Client: The target is phosphoglycerate mutase from Actinomycetes: MAFTRLHLVRHGEQDPASDHAPEGGLSPRGREQAERLGRRLSNTPFAAIHHSPLARAAQTADLVAAHLGPVPRHACDHVTDRTPVPSPARRGDYPERWLSWLDDVPRDERDEDAKALRTAVEHFGATDDQDRNELLITHNFVIGWFVRHVLDAPEWRWIGLNLDNCALTVVEWDSSRPPRLITFNESVS

The starting antibody Fv is: VH: QVQLQQSGAELVKPGASVKLSCKASGYTFTINYMHWVKQRPGQGLEWIGEIYPSLDDTNYNQIFEGKATLTVDKSSTTAYLQLSSLTSEDSAVYYCARSELGIGAMDYWGQGTSVTVSS VL: DIVMTQSPSSLTVTAGEKVTMTCKSSQSLLSSFNGKNYLTWYQQIPGQPPKLLIYWASTRDSGVPDRFTGSGSGTDFTLTISSVQAEDLAVYYCQNTYSDPLTFGVGTKLELK

Computed backbone of the complex, before any changes:
Amino acid sequence: MAFTRLHLVRHGEQDPASDHAPEGGLSPRGREQAERLGRRLSNTPFAAIHHSPLARAAQTADLVAAHLGPVPRHACDHVTDRTPVPSPARRGDYPERWLSWLDDVPRDERDEDAKALRTAVEHFGATDDQDRNELLITHNFVIGWFVRHVLDAPEWRWIGLNLDNCALTVVEWDSSRPPRLITFNESVS
Amino acid sequence: QVQLQQSGAELVKPGASVKLSCKASGYTFTINYMHWVKQRPGQGLEWIGEIYPSLDDTNYNQIFEGKATLTVDKSSTTAYLQLSSLTSEDSAVYYCARSELGIGAMDYWGQGTSVTVSS
Amino acid sequence: DIVMTQSPSSLTVTAGEKVTMTCKSSQSLLSSFNGKNYLTWYQQIPGQPPKLLIYWASTRDSGVPDRFTGSGSGTDFTLTISSVQAEDLAVYYCQNTYSDPLTFGVGTKLELK
């Protein structure tokens, strides 16, 4: 039986002048973070690099890829910077104190009932006949959702899982055992 | 360069349906919302709804539910607006417009398609 | 639905004058999540599609001249043109981009004498 190991990375620090705009790229510190991560990952044989389509994630992927040799790269629309929010029918899955915060998530940044993220988890969690490592460069709340899923935690518990820029989180699917959290928020110094 | 090219003018009979197209180019189609907006002659703007192409996720202004259907063809980067059971109230110019995730404003608009429902 | 009220309905001015028009929403457009006001301004020149001028209440879109200034917060917003030029003759619409449905104001028509 084979495993699929997904290496989840939050993009490098965004340039503060970009005010979180989708086209905003990495700060000088963010580029340094990505370079260190690339060196940390240089001995891992990745099948592919996947990234959020936002500029800060794509730039992080470019910088990391320079350390990995020829590896296919793919943008993944489902792991863009959107926030899981409950539908009206699912509000009971969340403690009341967090619902007011979630109600103010901008309308176009809402992933209702984590529809996009559930699709992404199903895609990346598929196992086949060979062990493989996948690299996914994405956003804080997205990684929190993956960890929540792997641990089978309550719907809302992606809240409280905070990742540092270019920190490494590793989750694993294996057809012979439950999904596992291998590493959480490893800083690269 | 972002461009939204809309289909040509339509002259249709009451009770019929019409399907308008909006061909997008110059940006990542699947991760930006496509909106449709109605403007009757000499009048203001009315938001019909939006579609997020990656998920085929639609959101309608409730006054257009049952009237308008939004779809996309991701391989041709084309958005569609279908209007059913046409009446004279549906005679208008229809615009497609995109918005970027996070900003939410319609920063690029098509040239508009005139629909005339003749009684 | 959030009602967007624009005033005045029309303005007639001399080229070079400063103009101010207002937009009032029936509910706050300020997101406490990120501190942005989701109020958008468009310009529509006769015979053309609308054109984005200002988003987040005060951020000019790329290529929009500095004479256009958006201001305000919450429910009260203002579009100012510091020195009106002939190419500014248009209808100006505000739009709620905070919550569904994304309602527009009825517009303010700007004309030259």

Consultant: Every structure and binding effect discussed here is predicted by computation, not measured.

Client: Numbering each chain sequentially, with H: for heavy, L: for light and no prefix for the target, what do H:Y33R, H:S54K and L:L102M do?

Consultant: H:Y33 lies against D108 and hydrogen-bonds to its backbone, H:S54 grazes D77 and H78, and L:L102 rests on R107. The mutant underperforms badly in silico, with no reliable binding geometry. Losing the ring over D108 may matter, but the three effects cannot be separated.

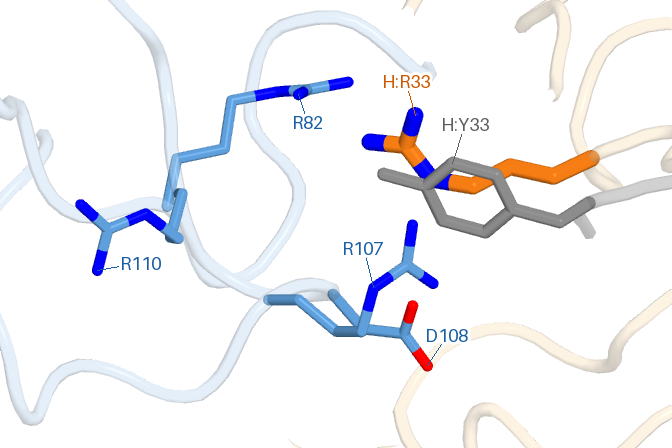
H:Y33R near R82, R107, D108 and R110, with the old side chain gray, the new one orange and target residues blue. Here and below, any dashes link polar atoms that lie close in one sampled model; the text counts only contacts that most of the models share.

Client: What about H:Y52W with L:Y98F?

Consultant: H:Y52 leans on R82, and L:Y98 hydrogen-bonds to D104. The pair is expected to hurt greatly. The complex is too uncertain to show whether the larger ring or the missing hydroxyl is responsible.

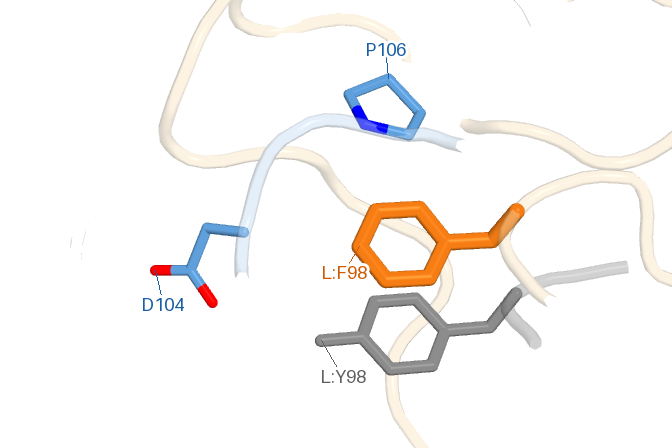
L:Y98F beside D104 and P106.

Client: And H:Y52V with L:Y98F?

Consultant: The same R82 and D104 contacts are involved. This mutant also falls far below the parent in silico, without a dependable pose. Position H:52 may need tyrosine's shape, although both mutants share L:Y98F, so that remains a guess.

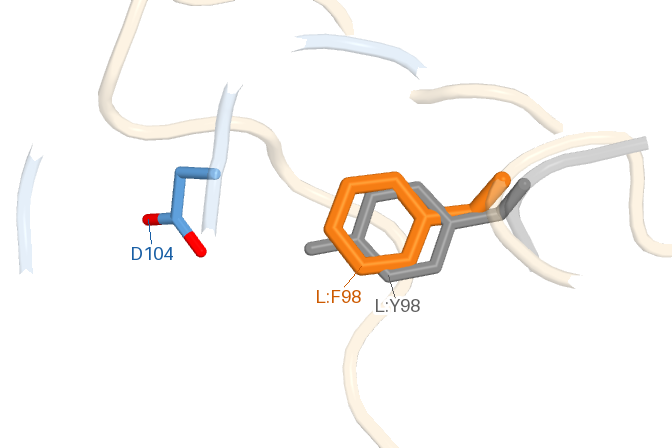
L:Y98F next to D104.

Client: How do L:S31R and L:S32E fare?

Consultant: Both CDR-L1 serines hydrogen-bond to D104, L:S31 to its backbone. Replacing them is expected to hurt severely, and no clear arrangement emerges. Glutamate would bring a negative charge to an aspartate, while arginine may be too long for the close backbone contact.

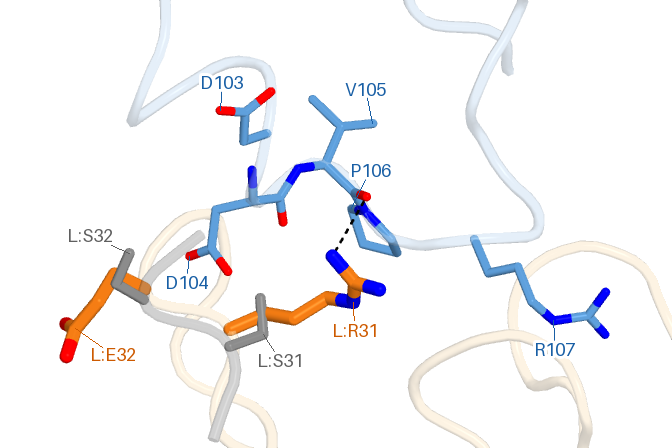
L:S31R and L:S32E along target residues D103 to R107.

Client: Suppose L:S31R comes with H:L55W?

Consultant: Besides the L:S31 bond to D104, this alters a CDR-H2 leucine touching H78 and A116. It underperforms by a wide margin in silico. Its placement is unresolved, but both replacements add bulk, so crowding is plausible.

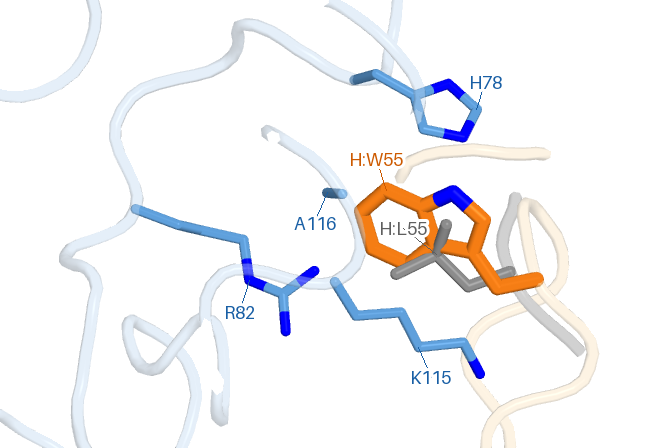
H:L55W overlaid on the parent's pose, near H78, R82, K115 and A116.

Client: What happens with H:E50R and L:D100I?

Consultant: Each original acid forms a salt bridge with R107. The mutant is expected to hurt binding heavily and has no trustworthy pose. Probably R107 needs its negative partners: here one becomes hydrophobic and the other takes a repelling charge.

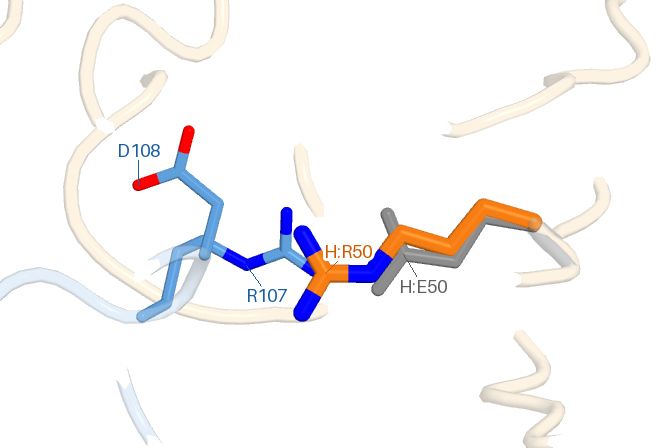
H:E50R superimposed on the parent's pose, beside R107 and D108.

Client: And H:T30Q plus H:L55T?

Consultant: H:T30 hydrogen-bonds to D77, near where H:L55 meets H78 and A116. In silico, the mutant underperforms sharply. No firm contacts can be read, though glutamine could overshoot D77 and threonine offers less nonpolar surface than leucine.

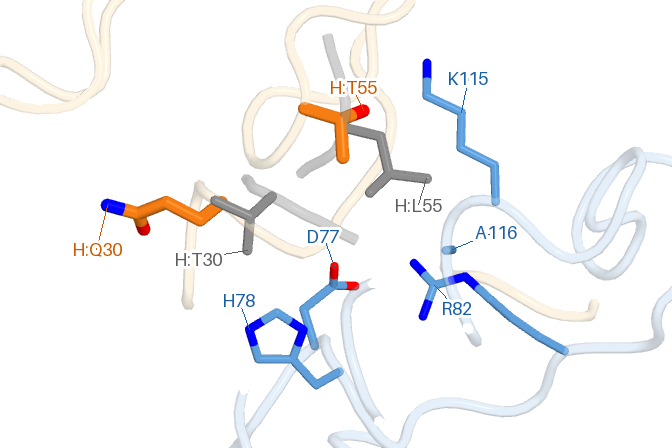
H:L55T and H:T30Q among D77, H78, R82, K115 and A116.

Client: What of H:D57N, L:S31W and L:D100Y?

Consultant: H:D57 only brushes R82 and K115, L:S31 bonds to the D104 backbone, and L:D100 pairs with R107. A large loss of binding is expected, and the pose is uncertain. The mutant repeats two suspect features, bulk at L:31 and no charge at L:100.

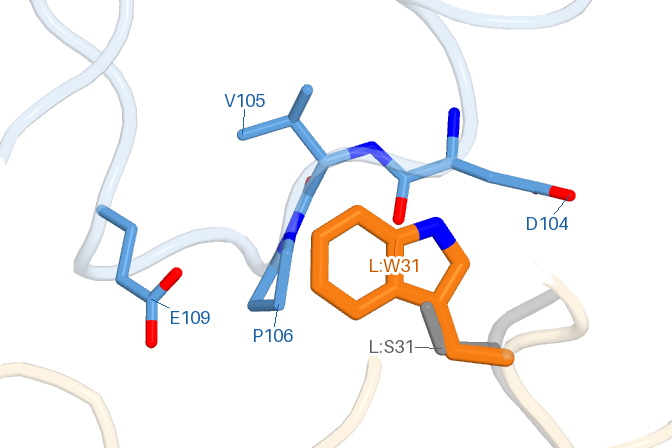
L:S31W placed on the parent's pose, near D104, V105, P106 and E109.

Client: How about H:Y33S with L:L102R?

Consultant: The tyrosine covers D108 and bonds to its backbone, while the leucine supports R107. These replacements are expected to hurt considerably, leaving no convincing complex. Serine cannot supply a ring's surface, and a new arginine could repel R107.

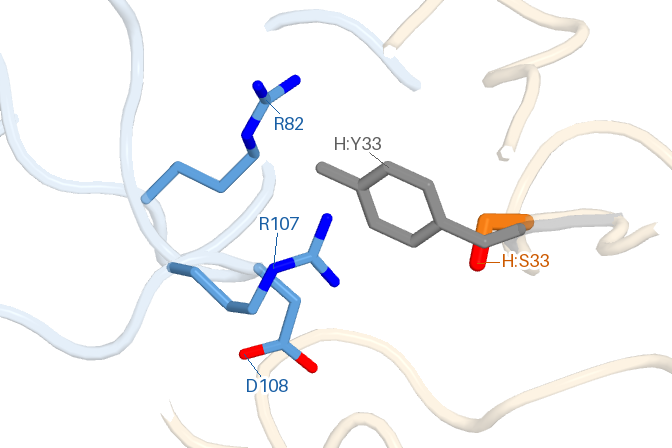
H:Y33S overlaid on the parent's pose, with R82, R107 and D108.

Client: What do H:E100Q, H:L101G and L:D100L do together?

Consultant: In CDR-H3, H:E100 sits near the like-charged E23, and H:L101 contacts T80, R82 and E109. L:D100 bridges to R107. The mutant strongly underperforms in silico and cannot be placed reliably. Losing the leucine's packing and the salt bridge may outweigh any relief of repulsion.

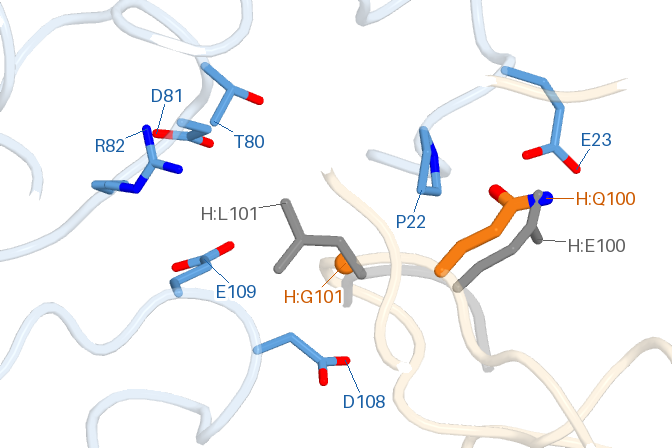
H:L101G and H:E100Q near P22, E23, T80, R82 and E109.

Client: And H:I31F with L:N34R?

Consultant: H:I31 sits against P53 and D77, whereas L:N34 scarcely reaches P106. This mutant outperforms the parent in silico and takes its place. H:F31 keeps both contacts and adds A75. L:R34 lies along P106 and forms salt bridges with D81 and E109.

Nearby, H:Y52 and H:S54 now touch D77, the tyrosine also hydrogen-bonding to it. H:T30 loses its D77 bond, H:L55 leaves A116, and H:L101 leaves T80. The broader ring and the charge pairing could both contribute.

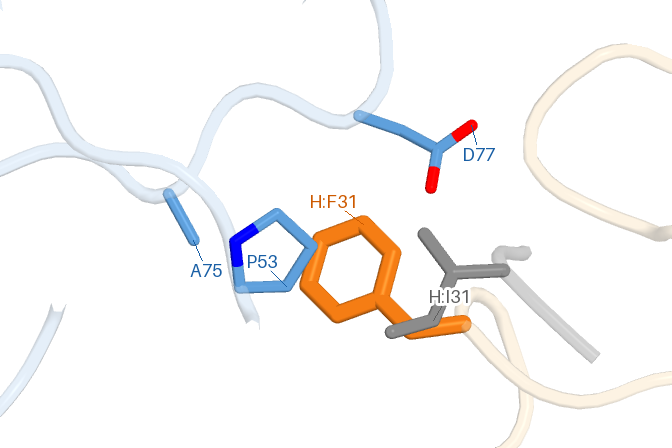
H:I31F against P53, A75 and D77.

Client: From that parent, what about H:F31T and L:D100L?

Consultant: H:F31 spans P53, A75 and D77, and L:D100 both touches R107 and pairs with its charge. The change is expected to hurt substantially. Threonine retains P53 and D77 but misses A75, and leucine touches R107 without a salt bridge. Every mutant lacking L:D100 has fared badly, suggesting that its charge matters, though it is never replaced alone.

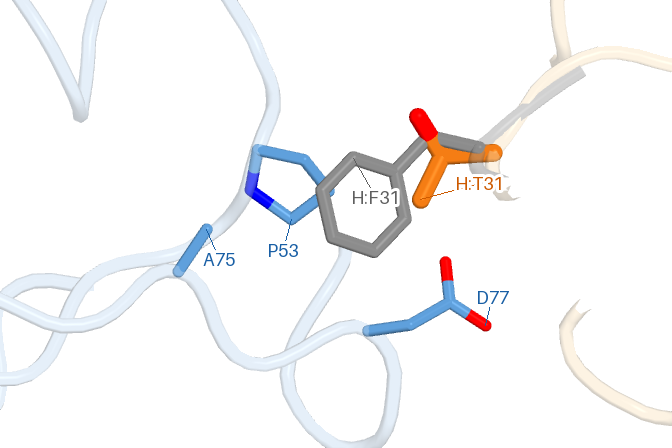
H:F31T near P53, A75 and D77.

Client: What if H:Y33F accompanies L:Y98F?

Consultant: In this parent, H:Y33 lies on D108 and hydrogen-bonds to R82 and the D108 backbone, while L:Y98 bonds to D104. The pair is expected to help, and the mutant becomes the parent.

Both hydroxyls go, yet H:F33 still covers D108, and L:F98 settles against D104 and P106 with a backbone-to-backbone bond to R107. The backbones of H:G104 and L:S32 gain bonds to D108 and D104, respectively. The rings apparently matter more than their hydroxyls. This points toward H:52 as the trouble in the earlier L:Y98F mutants, although their parent differed.

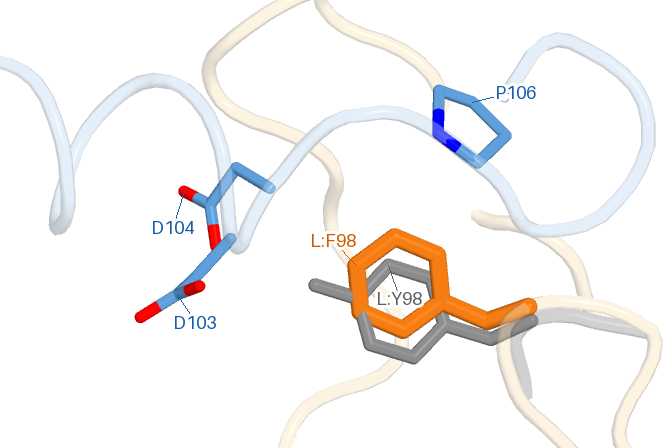
L:Y98F alongside D103, D104 and P106.

Client: How do H:F33H and L:Y38G compare?

Consultant: H:F33 rests on D108, and L:Y38 on P106. The mutant underperforms markedly in silico, with no settled pose. Histidine is smaller and more polar, and glycine leaves nothing against the proline, so lost packing is a reasonable inference.

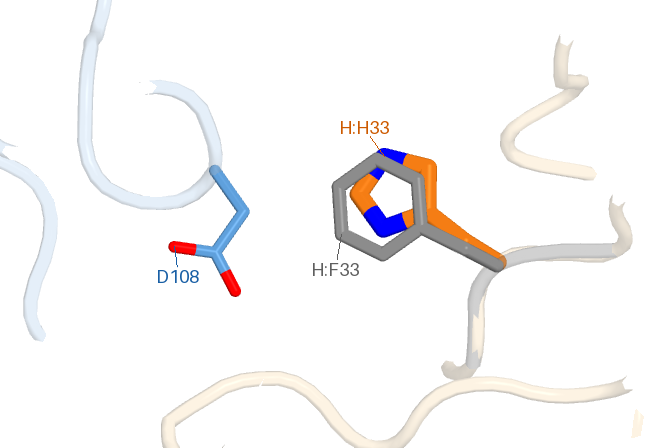
H:F33H set onto the parent's pose, next to D108.

Client: What about H:E100Q, L:S32R and L:S99K?

Consultant: H:E100 now touches P22 and still faces E23's negative charge. L:S32 bonds to D104 through backbone and side chain, and L:S99 skims R107. The trio outperforms in silico and is carried forward.

H:Q100 keeps P22 and both touches and hydrogen-bonds to E23. L:R32 retains the backbone bond while adding packing and a salt bridge with D104. L:K99 is only marginally in reach of D103 and R107. A better match to the target's acids probably explains the gain, and the earlier H:E100Q mutant may have suffered from its other replacements.

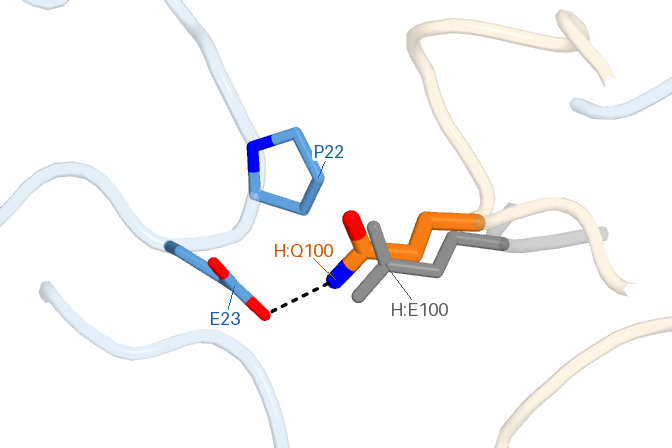
H:E100Q beside P22 and E23.

Client: And H:L55I with L:F98I?

Consultant: H:L55 touches H78. L:F98 contacts D104 and P106 and has the backbone bond to R107. The mutant is about level in silico, so the parent stays. H:I55 keeps H78, while L:I98 keeps only the backbone bond, and L:W56 gains contact with H20. That gain may offset the lost packing, or the ring at L:98 may be dispensable.

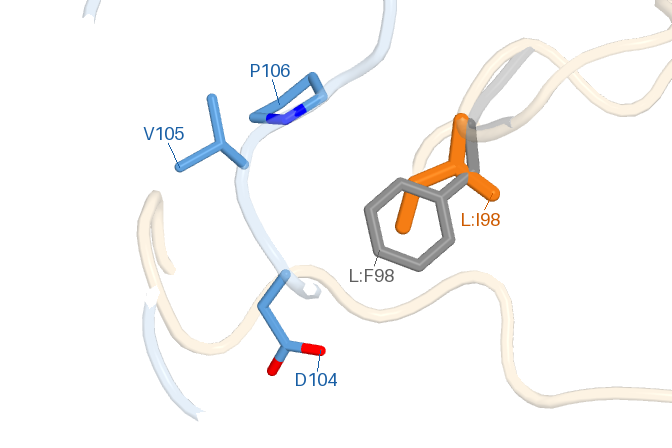
L:F98I near D104, V105 and P106.

Client: What comes of H:Y52L and L:F33S?

Consultant: H:Y52 lies against D77 and hydrogen-bonds to it. L:F33 nestles among T83, W101, D104, V105 and F141. The pair is expected to hurt, so the parent is kept.

H:L52 merely grazes R82, and L:S33 retains only W101. H:G104 loses its bond to D108, L:R32 its packing on D104, and L:R34 its bridge to D81. H:L101 gains T80, D108 and E109, apparently too little to compensate for the two aromatic side chains.

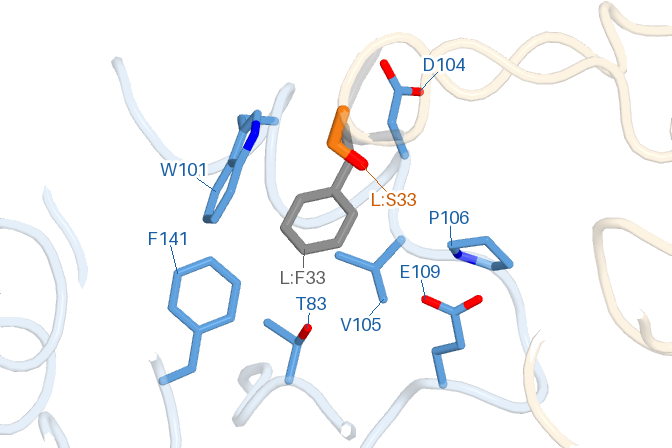
L:F33S amid T83, W101, D104, V105 and F141.

Client: Which design is best overall?

Consultant: The one carrying H:I31F, H:Y33F, H:E100Q, L:S32R, L:N34R, L:Y98F and L:S99K. It far outperforms the start in silico, with a confidently modelled interface.

Its sequence is: VH: QVQLQQSGAELVKPGASVKLSCKASGYTFTFNFMHWVKQRPGQGLEWIGEIYPSLDDTNYNQIFEGKATLTVDKSSTTAYLQLSSLTSEDSAVYYCARSQLGIGAMDYWGQGTSVTVSS VL: DIVMTQSPSSLTVTAGEKVTMTCKSSQSLLSRFRGKNYLTWYQQIPGQPPKLLIYWASTRDSGVPDRFTGSGSGTDFTLTISSVQAEDLAVYYCQNTFKDPLTFGVGTKLELK

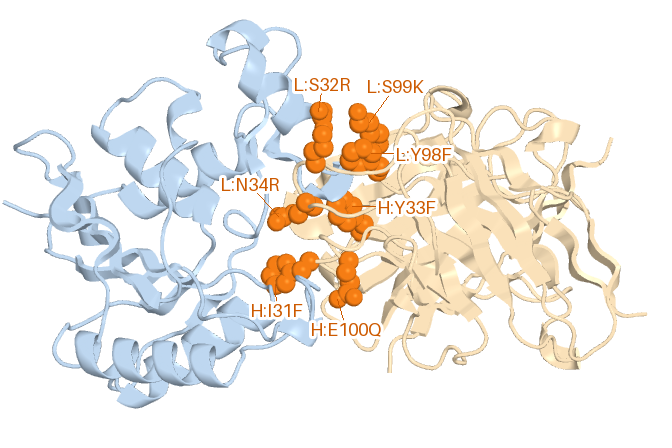
The whole final complex, with the target pale blue, the binder pale orange and side chains that differ from the start as orange spheres.

Client: So what does this target want from a binder?

Consultant: The predictions favor charge matching around D104 to E109, though these preferences are inferred from replacements made in groups. R107 is best met by the acids H:E50 and L:D100, with L:L102 alongside. The target's acids suit L:R32 at D104, L:R34 at D81 and E109, and L:K36 at D19. Near E23, they favor neutral, hydrogen-bonding H:Q100.

They also favor aromatic surfaces: H:F31 over P53, A75 and D77, H:F33 on D108, H:Y52 at D77, L:Y38 on P106, and L:F33 in the patch around W101 and F141. L:S31 stays small for the D104 backbone, and H:G102 and H:G104 offer backbone bonds to D108. H:55 and L:98 appear to tolerate isoleucine, at least together.

The predictions argue against removing R107's acidic partners, placing like charges opposite each other, enlarging L:31, replacing H:Y52, or shrinking the side chains at H:33, H:101, L:33 and L:38.